Antibody side chains at the interface with a putative PUA RNA-binding domain protein

The surface covered by the antibody Fv was mostly loop, with a nonpolar stretch of methionine, leucine and valine leading into charged lysine, aspartate and arginine residues. It belonged to a putative PUA RNA-binding domain-containing protein from saccharomyceta, and the sequence used may represent a single domain. All structures and binding effects described here were computed, not measured at the bench.

Target sequence: MPLNFLGTSSNSGDPTQDWTNKLVGKTVSDSSHSETNFCKKDLPQQCRVIHPGMLVTKDFRPERLNVHVREDGIVSHVQHG

Starting Fv: VH: QVQLVQSGAEVKKPGSSVKVSCKASGGSVRKIYISWVRQAPGQGLEWMGWIVIYNGETNYAQKFQGRVIITADESSNTAYMELNSLKSEDTAVYYCAKAYEEYNEEYNYYLAIGLDIWGQGTMVTVSS VL: DIVLTQTPLSLPVSLGDQASISCRSSQSVLDSDGNTYLHWYLQKPGQSPKLLIYKVSNRASGVPDRFSGSGSGTDFTLKISRVEAEDLGVYFCSQEDETARTTFGAGTKLELK

The predicted pose of the binder on its target:
């Protein structure tokens, strides 16, 4: 009998945590991926990048990734909604 | 202060389409969220949809899904509402309105809520 | 769809009266973020609507303190402590749901007796 063993996570990734690991601490731009940049073309289809002072809508979209950046352009955090 | 100026009144025949413009001036590009609301003569307010000008994101009222197309031109800070397959019951004043902006101090962004600034309205008359 | 029912549809008053307008939603309008996105607008004759109250009880800029909003869950009230001539017109409540779709109540006409 297959068991969902507590110590394994074959398809249980937290998408928000996965994107946090990919994005936080990096810039987002057209440049190639590096330790300091994420190439914006590889962002998910449903995504918005939120710069300081921008207007944000309150609509909840569970698949949309919200990418918050600081004044220096570095991603501070992400969340779905 | 943001001002919204709409295109002029239109007279249309049933089955045709109308496209109303709403130009925002005096504000920042980042603060431009436009809702479209209509009001038939002597009737209440009916929300049609919104657009975020800087990224083109839209949301439509279910009643108008498939008949309304809301677009924007970021370079001119202009939103457009196109209503297709017009009927006499589409006779109304069409308003554009921008959201009230509630500042989030923690993350330095503005949350769009409610409808703060309204355009002057555009009368669309549908008659044979 | 959330339906907002306003009562009364017409409210005749004398200047200086207190006025009270009810807005009832078909289901709770408490958002999952803990806020209630219930707003009030005034449309004076021949004019575009103007925002009076946002998120139940917050007065918009320039709105006199004789206007107050209250309520929670499904029942909301706009009060005018002393009606002035400039307060006459049609009052609409509205709500924004989790998808940021708006619905309006049918309106309450505040008019002189």
């Amino acid at each position: 009998m297959p068991l969902n063993f507590l110590g394994t996570s074959s398809n249980s990734g937290d998408p928000t945590q996965d994107w946090t690991n990919k994005l936080v601490g990096k810039t987002v731009s057209d440049s190639s991926h590096s330790e300091t940049n994420f190439c914006k073309k590889d962002l998910p289809q449903q995504c918005r990048v939120i710069h300081p002072g921008m207007l944000v809508t309150k609509d909840f979209r569970p698949e949309r990734l919200n990418v918050h950046v600081r004044e220096d352009g570095i991603v501070s955090h992400v969340q779905h909604g | 202060q943001v001002q919204l100026v709409q295109s002029g009144a239109e007279v249309k025949k049933p089955g045709s389409s109308v496209k109303v413009s709403c130009k925002a001036s005096g504000g920042s590009v980042r603060k431009i969220y436009i809702s479209w609301v209509r009001q038939a003569p002597g009737q209440g307010l009916e929300w049609m949809g919104w657009i975020v000008i800087y990224n083109g994101e839209t949301n439509y009222a279910q009643k108008f899904q498939g008949r309304v197309i809301i677009t924007a031109d970021e370079s001119s800070n202009t939103a457009y509402m196109e209503l297709n397959s017009l009927k006499s019951e589409d006779t109304a004043v069409y308003y554009c309105a921008k959201a009230y902006e509630e500042y989030n101090e923690e993350y330095n962004y503005y949350l769009a809520i409610g409808l703060d600034i309204w355009g002057q309205g555009t009368m669309v008359t549908v008659s044979s | 769809d959330i339906v907002l029912t306003q009562t009364p549809l017409s409210l005749p008053v004398s200047l200086g009266d207190q006025a009270s307008i009810s807005c009832r939603s078909s289901q709770s309008v408490l958002d999952s973020d803990g806020n209630t996105y219930l707003h009030w607008y005034l449309q004076k004759p021949g004019q575009s609507p103007k925002l009076l109250i946002y998120k139940v009880s917050n007065r918009a800029s320039g709105v006199p303190d004789r206007f107050s909003g209250s309520g929670s869950g499904t029942d909301f009230t706009l009060k005018i402590s002393r009606v002035e001539a400039e307060d006459l017109g049609v009052y609409f409540c509205s709500q924004e749901d989790e998808t940021a779709r708006t619905t309006f109540g049918a309106g309450t006409k505040l008019e002189l007796k």

Numbering is sequential along each chain, with antibody residues marked VH or VL. Each variant was compared with the baseline, the best design so far, and only replacements that improved on it were kept.

1. VH Y109L reduced predicted binding. In the starting design, this CDR-H3 tyrosine lay against target V56 and H68. Leucine kept the position nonpolar but lacked the ring and hydroxyl. The variant could not be placed reliably on the target, so the cause of the loss remained unclear.

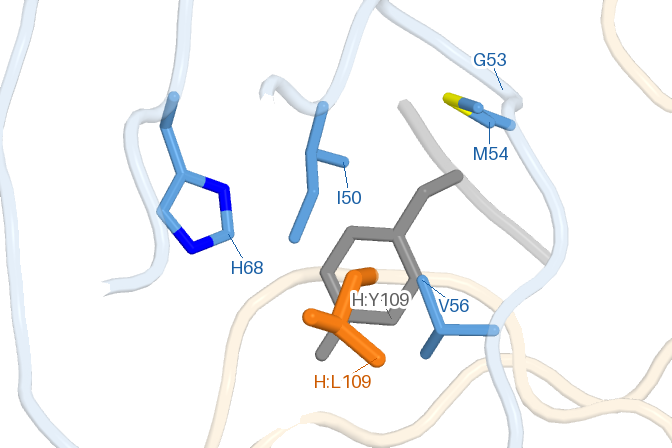
VH Y109L is shown with the old side chain in gray, the new one in orange, and target I50, G53, M54, V56 and H68 in blue. Each close-up shows one of several predicted models, with close polar atoms joined by dashes; some don't hold up in repeat predictions, and the text doesn't count them.

2. VL D31G was inferior by the score. The CDR-L1 aspartate had formed a salt bridge with target K58, which glycine could not supply. Loss of that charge pair was a plausible cause, although the variant's binding geometry was uncertain.

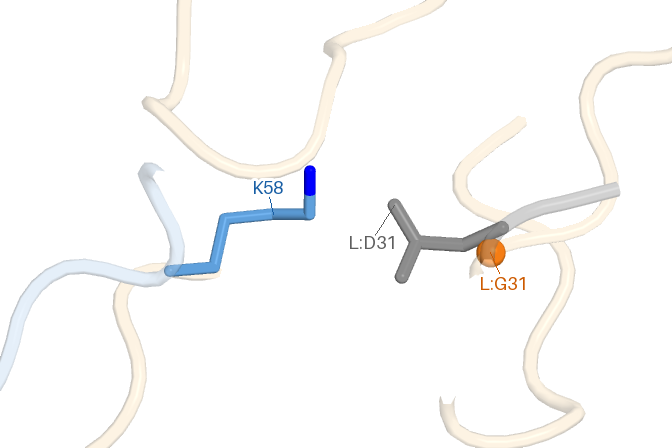
VL D31G is overlaid on the earlier design's pose beside target K58.

3. Together, VL Y37Q and VL A100R reduced predicted binding. VL Y37 had rested against target K58, and VL A100 against target K58 and D59. No dependable model of the new complex emerged. Removing an aromatic surface or putting a long, positive side chain near the lysine could each have been harmful.

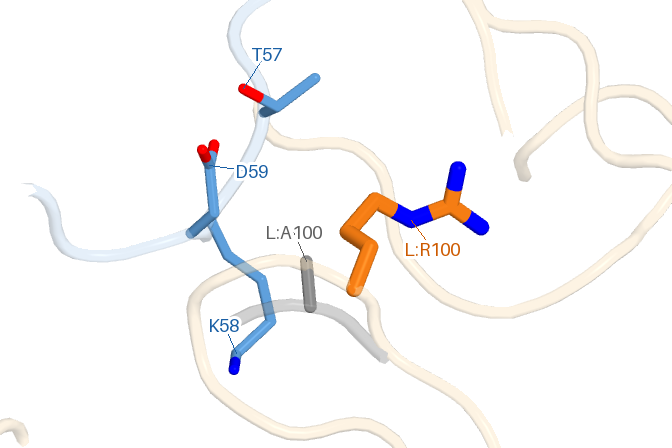
VL A100R is superimposed on the earlier pose with target T57, K58 and D59.

4. With VH A112M, predicted binding was reduced. The CDR-H3 alanine had touched target L55 while its backbone hydrogen-bonded to that of target V56. Such a close approach may have left too little room for methionine, whose position could not be established.

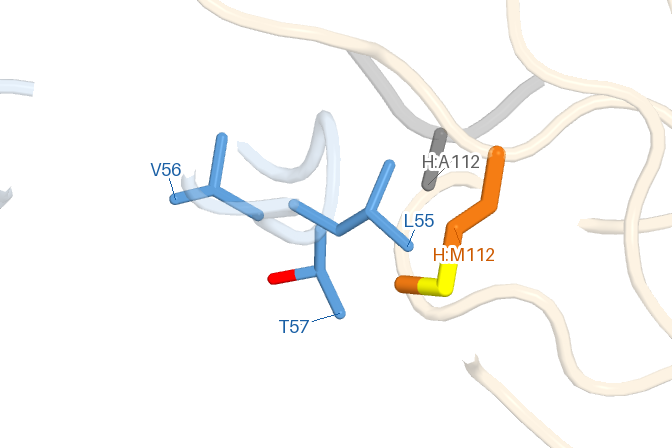
VH A112M appears with target L55, V56 and T57.

5. The variant carrying VH I53L and VH T58V was superior by the score. Neither isoleucine nor leucine at VH 53 made a consistent target contact. At VH 58, also in CDR-H2, a backbone hydrogen bond to target R61 gave way to a marginal contact. These changes did not explain the gain, and neither replacement could be credited alone. Both entered the baseline.

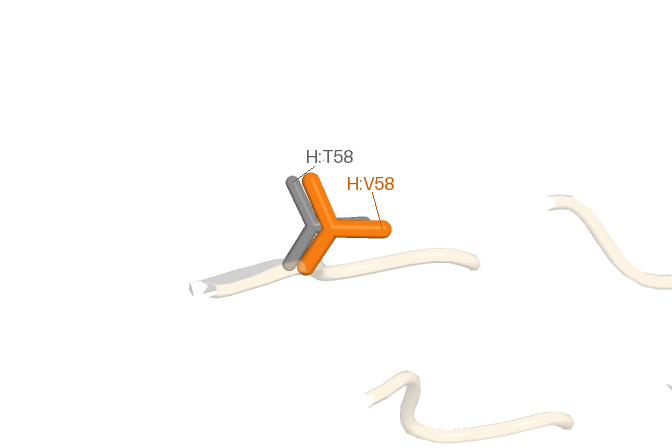
VH T58V is shown with no target residue near enough to be drawn.

6. Combining VH Y33F with VH N108H greatly reduced predicted binding. VH Y33, in CDR-H1, had lain against target L55 and T57. VH N108, in CDR-H3, had contacted target P52 and shared a backbone hydrogen bond with target G53. The new complex was poorly defined, and the effects of losing a hydroxyl and adding an imidazole ring could not be separated.

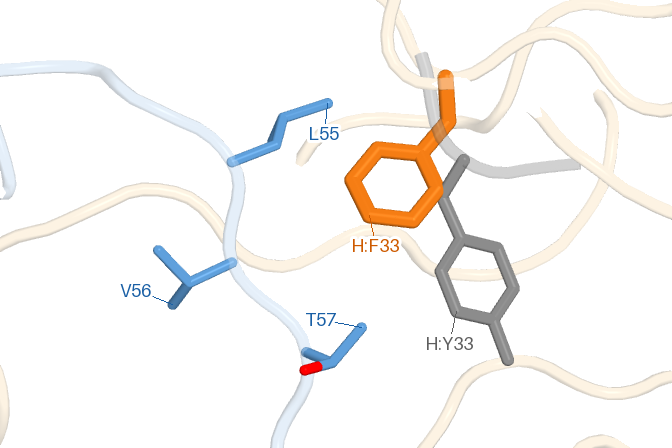
VH Y33F appears beside target L55, V56 and T57.

7. VH Y107F with VH L111W was far inferior by the score. The original CDR-H3 residues had contacted target H77 and K58, respectively. Tryptophan may have been too bulky beside the target loop, but there was no trustworthy pose to confirm this, and the missing tyrosine hydroxyl could also have mattered.

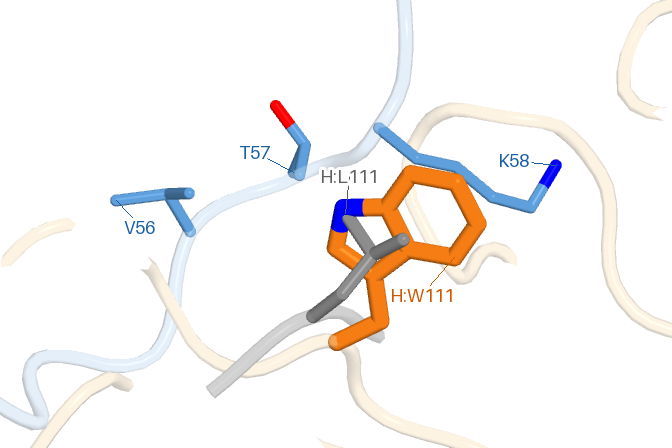
VH L111W is drawn with target V56, T57 and K58.

8. Predicted binding was sharply reduced by VL E96R. This CDR-L3 glutamate had only grazed target K58, yet the arginine variant had no well-defined binding mode. Because charges act beyond direct contact, the reversal may have turned attraction to the lysine into repulsion.

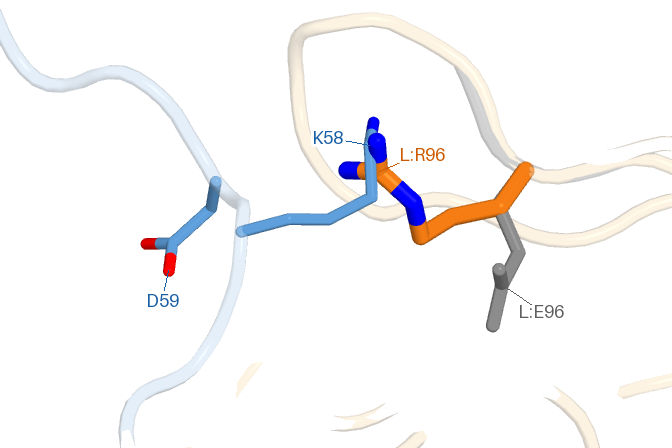
VL E96R is overlaid on the earlier pose near target K58 and D59.

9. The pair VH N108I and VL D31V proved far inferior by the score. VH N108 had met target P52 and G53, while VL D31 had paired with target K58. The new contacts could not be assigned. Valine, like glycine in variant 2, was incapable of that salt bridge, but the nonpolar replacement in VH may also have contributed.

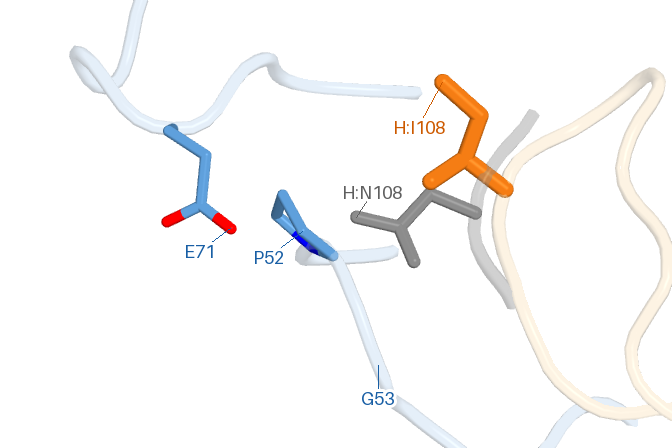
VH N108I is superimposed on the earlier pose with target P52, G53 and E71.

10. VL D97Y reduced predicted binding. The CDR-L3 aspartate had hydrogen-bonded to target K58 through its backbone. Tyrosine could in principle have kept that bond, so added bulk or lost negative charge seemed possible causes, though the modelled complex was too uncertain to tell.

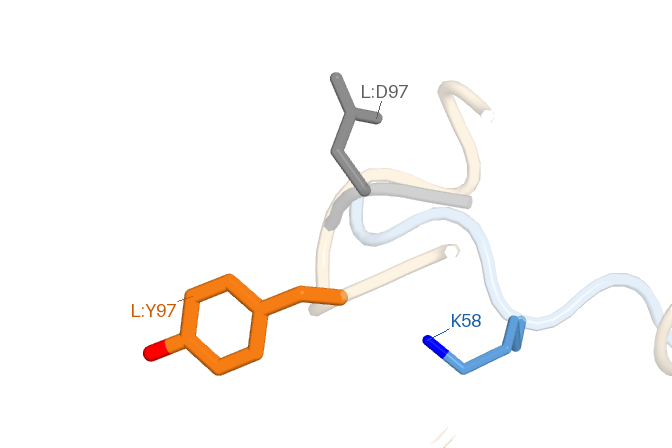
VL D97Y is shown next to target K58.

11. VH Y33A greatly improved predicted binding. Whereas tyrosine had pressed against target L55 and T57, alanine only brushed target L55. Elsewhere, VH V58 gained a backbone hydrogen bond to target R61, and VH A112 reached target T57. Contacts of VH Y107 with target H77 and of VH Y109 with target H68 disappeared. Removing the ring probably let the target loop settle more favorably against the antibody. The replacement joined the baseline.

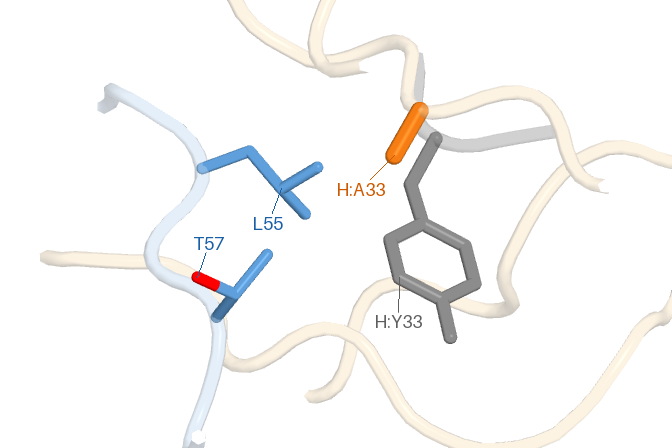
VH Y33A is drawn with target L55 and T57.

12. VH Y109L, made on this baseline, improved predicted binding. The tyrosine had contacted target V56, whereas leucine nestled among target L6, I50, M54 and V56, a nonpolar cluster suited to its branched side chain. VH Y107 also gained contacts with target L3 and L6, and VH Y110 with target M54. The same replacement had been inferior in variant 1, suggesting that the intervening replacements had changed how CDR-H3 met the target. This time it was carried forward.

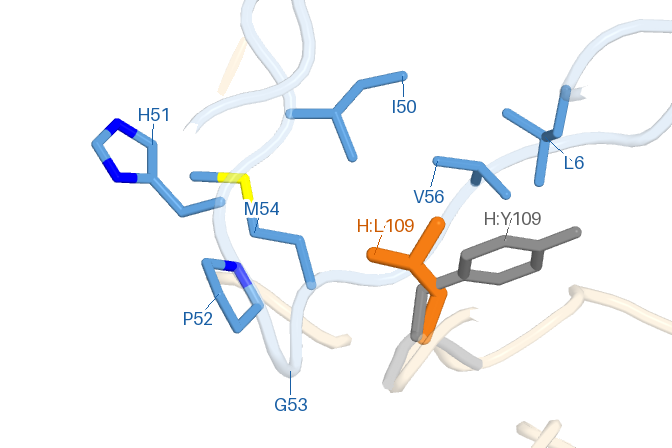
VH Y109L is shown among target residues including L6, I50, M54 and V56.

13. VH V52I together with VH V58I was far inferior by the score. VH I52 made fuller contact with target T57 than valine had, VH I58 kept the backbone hydrogen bond to target R61, and VH L111 gained contact with target T57. However, VH E57 lost its salt bridge and packing with target R61, while also moving away from the like-charged target D59. The extra bulk in CDR-H2 may have disturbed a charge pair worth more than the added packing.

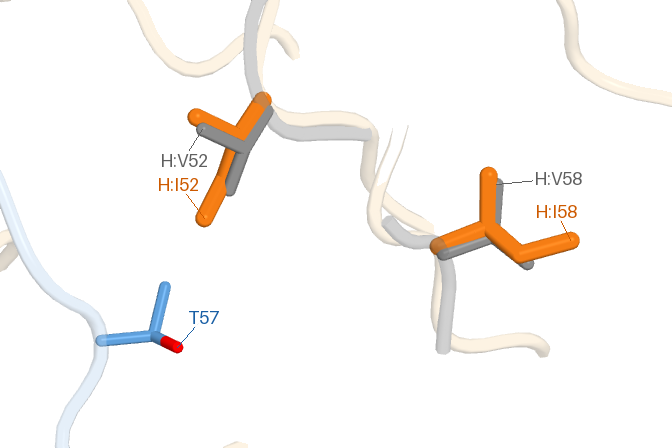
VH V52I and VH V58I appear with target T57.

14. With VL D33K, predicted binding was greatly reduced. The CDR-L1 aspartate had lain against target L3, but lysine found no lasting partner. The binding pose shifted, separating VH Y107 from target L3 and L6, and VH L111 from target F5. Lysine's length or positive charge may have unsettled the fit against the target's N-terminal segment.

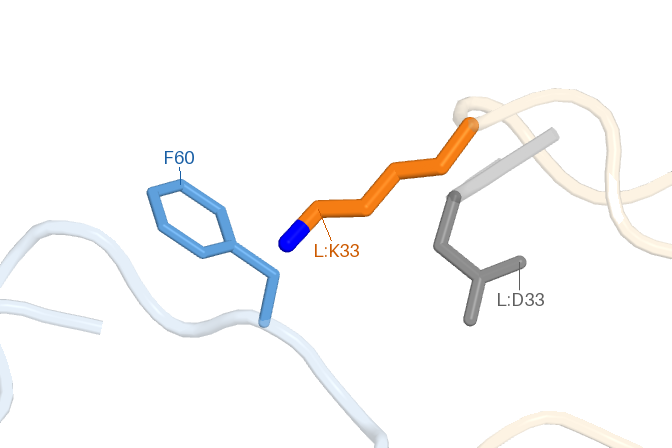
VL D33K is shown with target F60, with the old binder overlaid on the new pose.

15. VH A33S combined with VH L111V strongly reduced predicted binding. VH A33 had made only glancing contact with target L55, while VH L111 had fitted against target F5, V56 and K58. The variant yielded no reliable arrangement on the target. Valine may have been too short to span that surface, or serine too polar for its site.

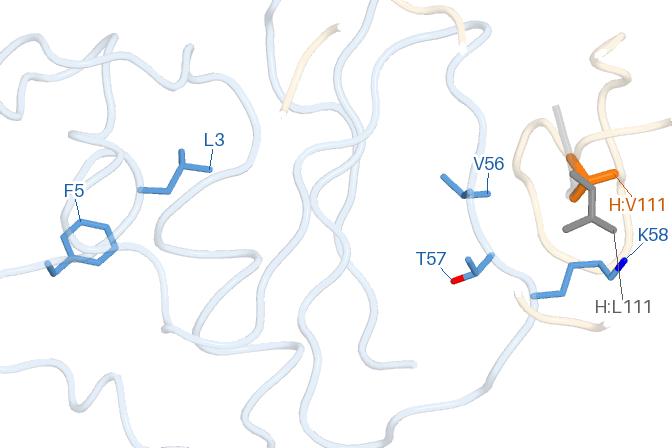
VH L111V is drawn with target L3, F5, V56, T57 and K58.

The best design overall was variant 12, which carried VH Y33A, I53L, T58V and Y109L with an unaltered VL. It was far superior to the starting Fv by the score, and its interface was predicted with confidence.

Final Fv: VH: QVQLVQSGAEVKKPGSSVKVSCKASGGSVRKIAISWVRQAPGQGLEWMGWIVLYNGEVNYAQKFQGRVIITADESSNTAYMELNSLKSEDTAVYYCAKAYEEYNEEYNLYLAIGLDIWGQGTMVTVSS VL: DIVLTQTPLSLPVSLGDQASISCRSSQSVLDSDGNTYLHWYLQKPGQSPKLLIYKVSNRASGVPDRFSGSGSGTDFTLKISRVEAEDLGVYFCSQEDETARTTFGAGTKLELK

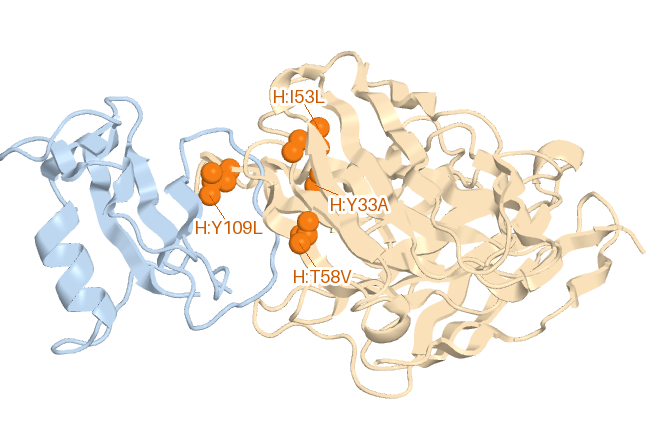
The whole final complex is shown with the target in pale blue, the binder in pale orange, and side chains that differ from the start as orange spheres.

The predictions favored a binder that followed the target loop closely, with VH R30, N108, Y110 and A112 hydrogen-bonding to the backbone of target G53 through V56. Aromatic VH W50, Y54 and Y110 lay along the same loop, while VH Y107, L109 and L111 covered nonpolar surface that included target L3, F5, L6 and V56. Small alanines were preferred at VH 33 and 112. Leucine at VH 109 helped only in the background containing VH A33, L53 and V58.

The target's basic residues were best matched by acidic partners: VH E57 for target R61 and R64, and VL D31 for target K58, with VL Y37, E96, D97 and A100 around that lysine. The predictions argued against removing negative charge or adding positive charge in these VL loops, and against extra bulk at VH 112. Enlarging VH 52 and 58 or resizing VH 111 also looked unfavorable, although that evidence came only from paired replacements.